The target is a Fur family transcriptional regulator from Hydrogenothermaceae: MQRRNTNQRKIIYEIVKSTNIHPTADWIYEKARLYIPNISLGTVYRNLKILKEEGFITEINDGKQSRFDARTDRHYHFKCVKCESIYDIGLDMVHINMDLKKLSRKGFKVKDVNIDIEGVCPKCAKGEKLEKNS

The starting design is a 73-residue minibinder: SLIEIASQLTSDQLERLRRIFEKHRPDDEAGQRRAAYEAQRLVRENPDNADVIAMFLVVYLQDPEARRRYEAQ

The two are predicted to dock like this:
């Protein structure tokens, strides 16, 4: 592995880690160009793939494009259907009851549970409230 | 850490970076962008450790906690 590629990957990781907006590859590329003027979009994609494979970042598909998250603790995402913003939701906010014994008795072997939350974010909900009241 | 990265930079490079950050406080995105843009000359002038300078820039500008620890030295 070339030394230059390792340093570029670290810089890309720091850019993803620096924000909670769940950035796209294009956003990451524009930021990376500030520090590495000759970096290509292809290099950004390759390093994002490696960072994901190594467990440093998570890829989120928002139905249109991939977004990236450097947060390593388990959490969930809320997608606003109005503005398409993605918010982090902590485990303490989600309480779902699953009867694992009943699933097991029916022959299901549960390996993981993934929760995707969609709705209207607080910012857009204020707009809906104002719209309905006017 | 910024201390570890800084140990790989020359005294001249660190002083020039310090002056850039004093001129362009990185308190918001606009200040961060201005500092990064002005620092591009330093990166170009120092090809042998450009990657180290770029790493210092991205951590200092994008990680407020790392910046605070570095400045507390």
């Amino acid at each position: 592995m070339q030394r230059r590629n390792t340093n570029q990957r670290k810089i890309i990781y720091e850019i993803v880690k620096s924000t909670n907006i769940h950035p796209t590859a294009d956003w990451i590329y524009e930021k990376a160009r500030l520090y590495i003027p000759n970096i290509s979009l292809g290099t950004v994609y390759r390093n994002l793939k490696i960072l994901k494979e190594e467990g440093f970042i998570t890829e989120i598909n928002d139905g249109k494009q991939s977004r990236f998250d450097a947060r390593t603790d388990r959490h969930y995402h809320f997608k606003c259907v109005k503005c398409e913003s993605i918010y982090d939701i902590g485990l303490d906010m989600v309480h779902i009851n699953m009867d694992l014994k009943k699933l097991s008795r029916k022959g299901f072997k549960v390996k993981d549970v993934n929760i995707d939350i969609e709705g209207v974010c607080p910012k857009c909900a204020k707009g809906e409230k104002l719209e309905k009241n006017s | 850490s910024l201390i570890e990265i800084a140990s790989q930079l020359t005294s001249d490079q660190l002083e020039r970076l310090r002056r850039i950050f004093e001129k362009h406080r990185p308190d918001d995105e606009a200040g961060q962008r201005r500092a990064a843009y002005e620092a591009q000359r330093l990166v170009r002038e120092n090809p042998d450790n450009a990657d180290v300078i770029a790493m210092f820039l991205v951590v200092y500008l994008q990680d407020p906690e790392a910046r605070r620890r570095y400045e507390a030295q």

The site is a mostly helical surface of the target. One stretch presents N7, K10, I11, E14 and S18, and another presents K31, L34 and Y35, followed by a loop containing P37. The binder meets this surface mainly with its third and fourth helices. Every structure and binding effect described here is computed, not measured. Each design makes one swap in the running best, which at first is the starting design.

## Design 1: Q40L

Set against the running best, the Q40L variant is predicted to bind more weakly. Binder Q40, in helix 3, hydrogen bonds to the backbone of target L34. Leucine is similar in size but has no polar group, and the variant cannot be placed reliably on the target. The likely inference is that the amide helps fix the binder's position. Q40 stays.

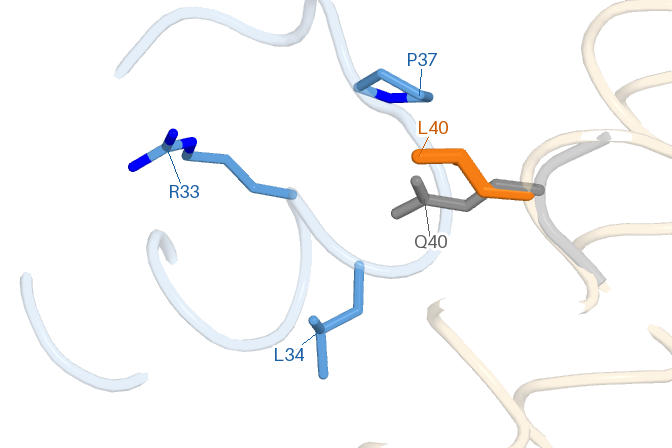
Q40L near target R33, L34 and P37, with the old side chain gray, the new one orange and target residues blue, as in all the close-ups. Each close-up shows one of several predicted models, with close polar atoms joined by dashes; a bond that most other predictions lack is treated as absent in the text.

## Design 2: Q62P

The predicted effect of Q62P on binding is strongly unfavorable. Binder Q62, at the end of helix 4, lies against target S18 and hydrogen bonds to both S18 and Y35. With proline, no dependable binding arrangement emerges. Proline cannot make those bonds and also restricts the backbone, so lost contacts and a distorted helix could both contribute. The swap is dropped.

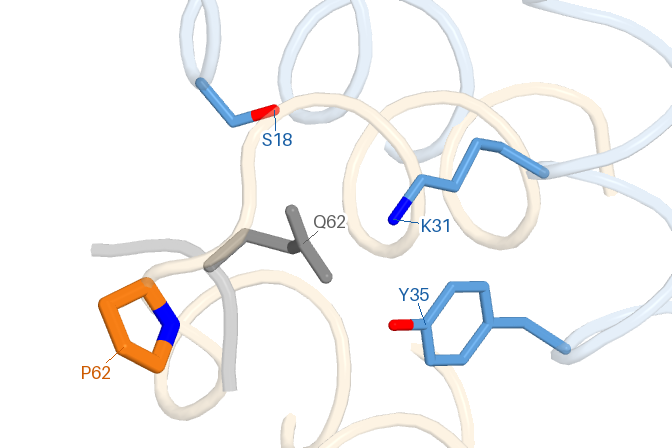
Q62P with target S18, K31 and Y35, the variant laid onto the earlier design's pose.

## Design 3: M55S

In modelled binding, the M55S variant underperforms the running best. Binder M55, in helix 4, rests against target K10 and I11. This is a natural place for a nonpolar group, since the stem of a lysine is hydrocarbon despite its charged tip. With serine, the binder's placement becomes uncertain, probably because so short a side chain leaves this patch uncovered. The running best is unchanged.

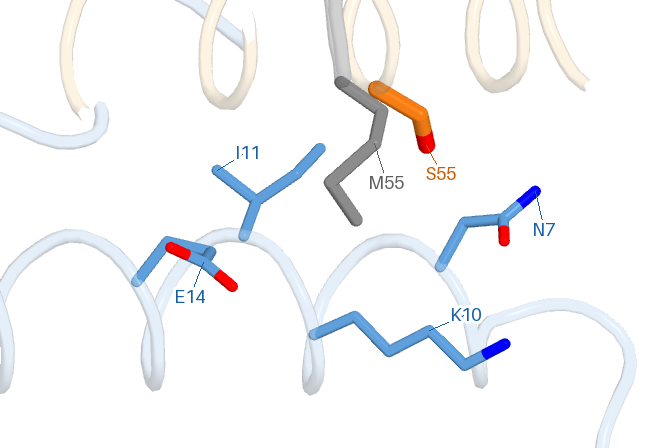
M55S beside target N7, K10, I11 and E14.

## Design 4: M55Y

Compared with the running best, the M55Y variant is predicted to bind more tightly. Tyrosine meets the same target residues as methionine, K10 and I11, and binder L61 now also touches target Y35. A broad, rigid ring may cover the patch better than a flexible chain, which fits the loss seen with serine. M55Y is carried forward.

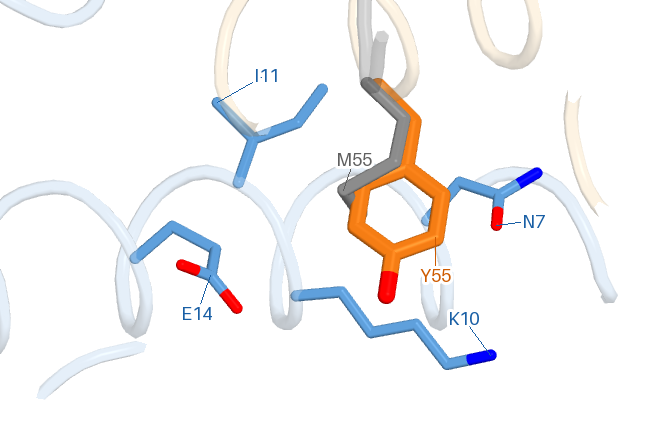
M55Y beside target N7, K10, I11 and E14.

## Design 5: N49Q

N49Q has essentially no effect on predicted binding. Binder position 49 lies in the loop between helices 3 and 4, and neither asparagine nor glutamine keeps up a contact with the target. Lengthening the side chain by one carbon apparently brings nothing within reach. N49 stays.

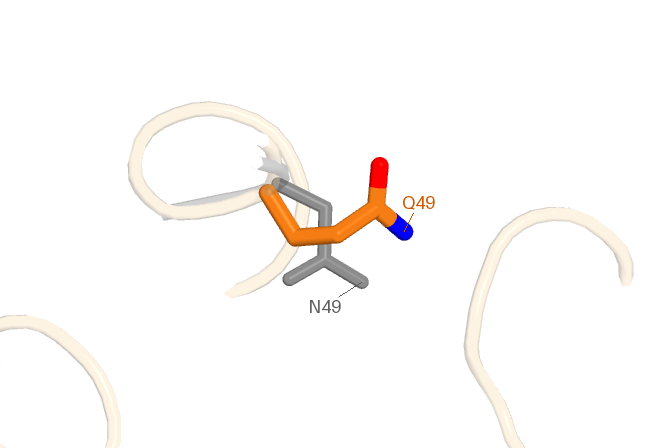
N49Q, with no target residue close enough to be drawn.

## Design 6: Q40E

The Q40E variant's computed binding falls far short of the running best. In the current complex, binder Q40 hydrogen bonds to the backbone of target R33 and L34 and leans on P37. Glutamate keeps only the P37 contact.

The two side chains have almost the same shape, but glutamine's amide can donate hydrogen bonds to backbone carbonyls, whereas a carboxylate cannot and would be repelled by them. Leucine also lacks a donor, so both results suggest that this position needs one. Q40 is retained.

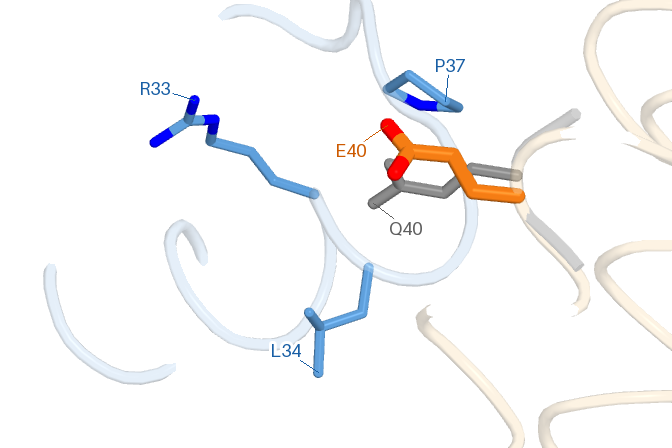
Q40E near target R33, L34 and P37.

## Design 7: L61A

The L61A variant and the running best are predicted to bind about equally. Binder L61, in helix 4, sits against target Y35, while alanine only grazes it. Since most of the contact can go without a clear cost, it seems peripheral, and it is unlikely to account for the gain from M55Y. L61 stays.

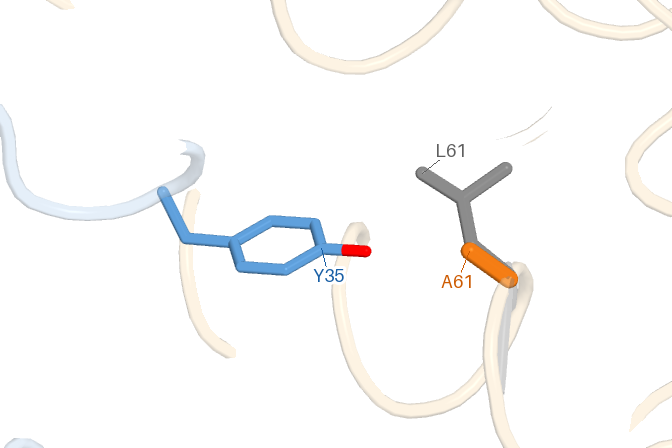
L61A next to target Y35.

## Design 8: E29D

The computed effect of E29D on binding is neutral. Binder E29, in helix 3, forms a salt bridge with target K31 in the starting design but only brushes it in the running best. The shorter aspartate makes the bridge again. That brings no clear gain, perhaps because water competes well for both charges. E29 is kept.

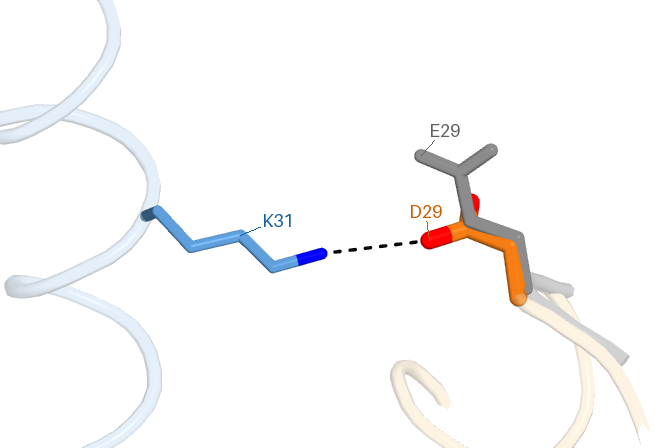
E29D next to target K31.

## Design 9: V59A

The V59A variant trails the running best in predicted binding. Binder V59, in helix 4, presses against target E14, and alanine hardly reaches it. Glutamate, like lysine, has a hydrocarbon stem that a nonpolar neighbor can cover, so losing valine's two methyl groups plausibly loosens the fit. V59 stays.

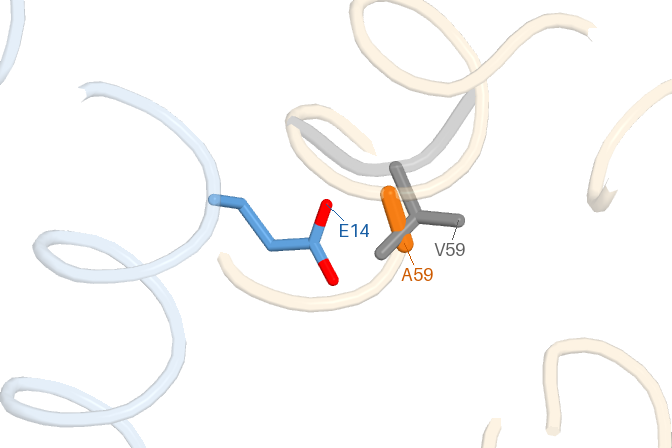
V59A next to target E14.

## Design 10: V43L

Relative to the running best, the V43L variant is predicted to bind much more weakly. Binder V43, in helix 3, makes only glancing contact with target Y35 and P37, yet with leucine the complex has no well-defined arrangement. Those light contacts do not explain so large a loss. One possibility is that the longer side chain crowds the interface or the binder's own helices. The swap is dropped.

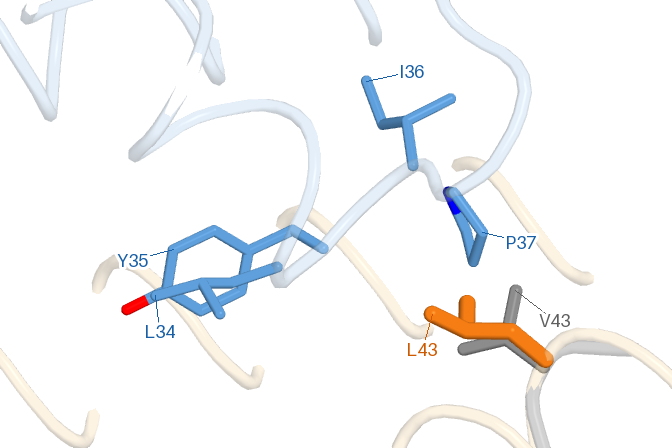
V43L with target L34, Y35, I36 and P37, the variant laid onto the earlier design's pose.

## Design 11: L57T

L57T has a favorable effect on predicted binding. Binder position 57, in helix 4, contacts target Y35 as either leucine or threonine. The new contact appears elsewhere, with binder R44 of helix 3 settling against target P37. A smaller residue at 57 may let the binder seat itself a little differently, though the contacts do not establish the cause. L57T joins M55Y in the running best.

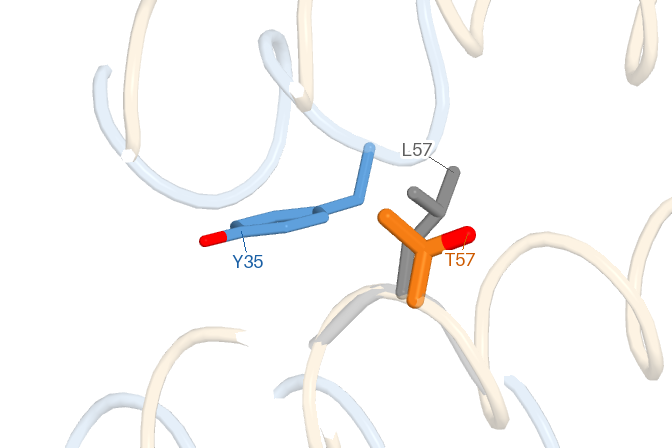
L57T next to target Y35.

## Design 12: L61M

The L61M variant's modelled binding parallels that of the running best. Binder L61 now only skims target Y35, and the flexible methionine restores a fuller contact. With alanine and methionine each performing about like leucine, contact from position 61 appears to matter little. L61 is retained.

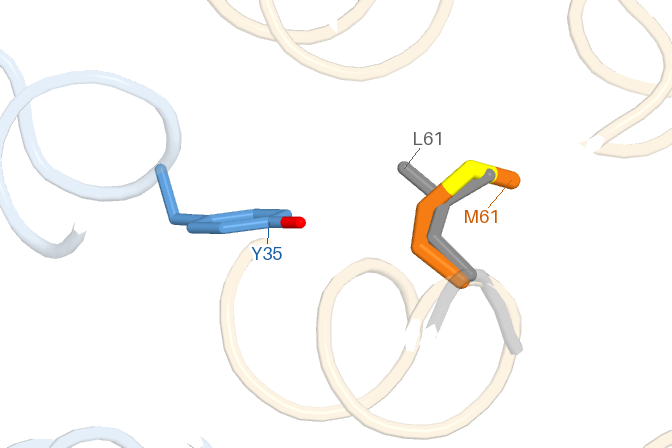
L61M next to target Y35.

## Design 13: Q62R

Against the running best, the Q62R variant is expected to bind more tightly. Binder Q62 hydrogen bonds to target S18 and Y35 and also rests on S18. Arginine keeps both kinds of contact with S18, but lies against Y35 instead of hydrogen bonding to it.

Its long stem and flat, charged tip suit an aromatic neighbor, which may explain the gain. Unlike proline, it also preserves the bond to S18. The improvement comes even though binder R33 again approaches the like-charged target K31, as in the starting design. Q62R is carried forward.

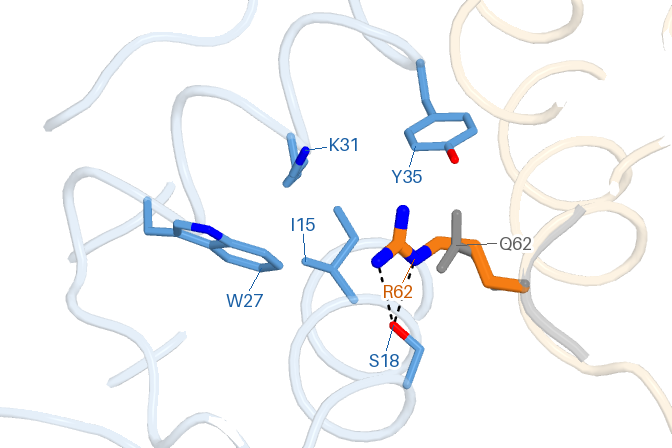
Q62R among target I15, S18, W27, K31 and Y35.

## Design 14: Y37L

The modelled effect of Y37L on binding is negligible. Binder Y37, in helix 3, has no lasting contact with the target. Leucine reaches target L34, and binder R33 no longer sits close to target K31. A new nonpolar contact and one less repulsion both sound helpful, so the contacts do not explain the unchanged outcome. Y37 stays.

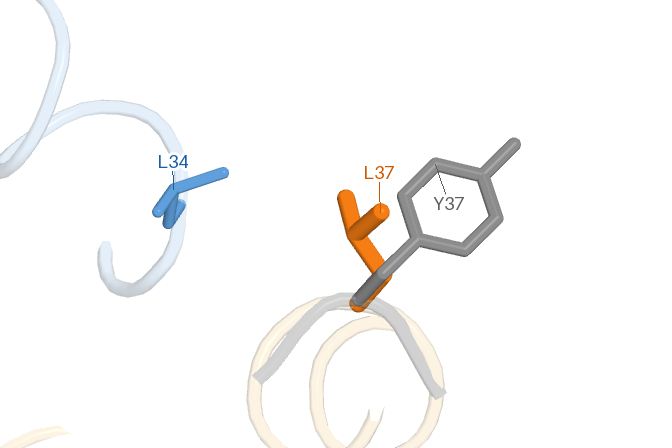
Y37L next to target L34.

## Design 15: E38D

The E38D variant matches the running best in computed binding. Binder position 38 is in helix 3, but neither acidic residue engages the target consistently. The swap keeps the charge and shortens a side chain that the interface does not appear to use. E38 is kept.

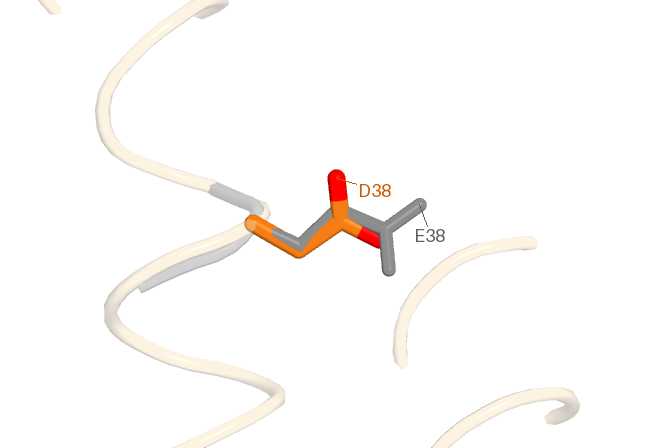
E38D, with no target residue close enough to be drawn.

## Design 16: S1G

The S1G variant is predicted to bind about as well as the running best. Binder position 1 is at the start of the chain, where neither serine nor glycine holds a contact with the target. Removing the side chain there presumably leaves the interface undisturbed. S1 stays.

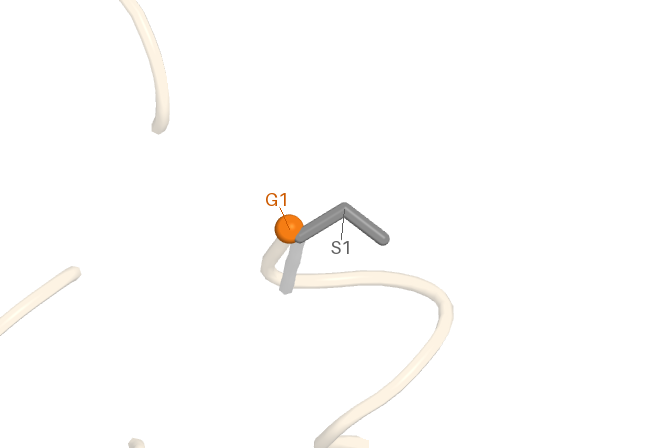
S1G, with no target residue close enough to be drawn.

## The final design and what the target wants

The best design overall is M55Y+L57T+Q62R: SLIEIASQLTSDQLERLRRIFEKHRPDDEAGQRRAAYEAQRLVRENPDNADVIAYFTVVYLRDPEARRRYEAQ

It is predicted to bind far better than the starting design, and its interface is modelled with confidence.

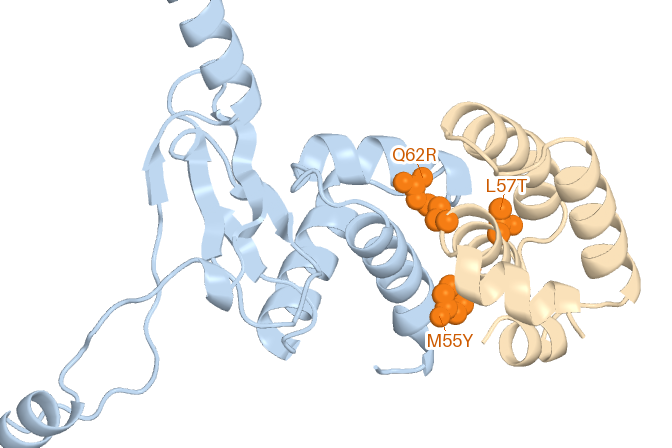
The whole final complex, with the target pale blue, the binder pale orange and the side chains that differ from the start shown as orange spheres.

On binder helix 4, the predictions favor a large aromatic side chain at 55 over target K10 and I11, and valine over alanine at 59 against target E14. They prefer threonine to leucine at 57, beside target Y35. At 62 they favor arginine, which bonds to target S18 while lying against Y35. Binder A36, A54 and V58 also surround target Y35, though their importance is untested.

On binder helix 3, the predictions favor glutamine at 40, apparently as a hydrogen bond donor to the backbone of target R33 and L34, and the compact valine at 43. They are indifferent to the swaps tried at binder positions 1, 29, 37, 38, 49 and 61, even when those add a contact.

The changes they disfavor in the binder are leucine or glutamate at 40, leucine at 43, serine at 55, alanine at 59 and proline at 62. Overall, they favor a binder that covers the target's nonpolar surfaces without crowding them and keeps its hydrogen bonds to S18 and the backbone around L34.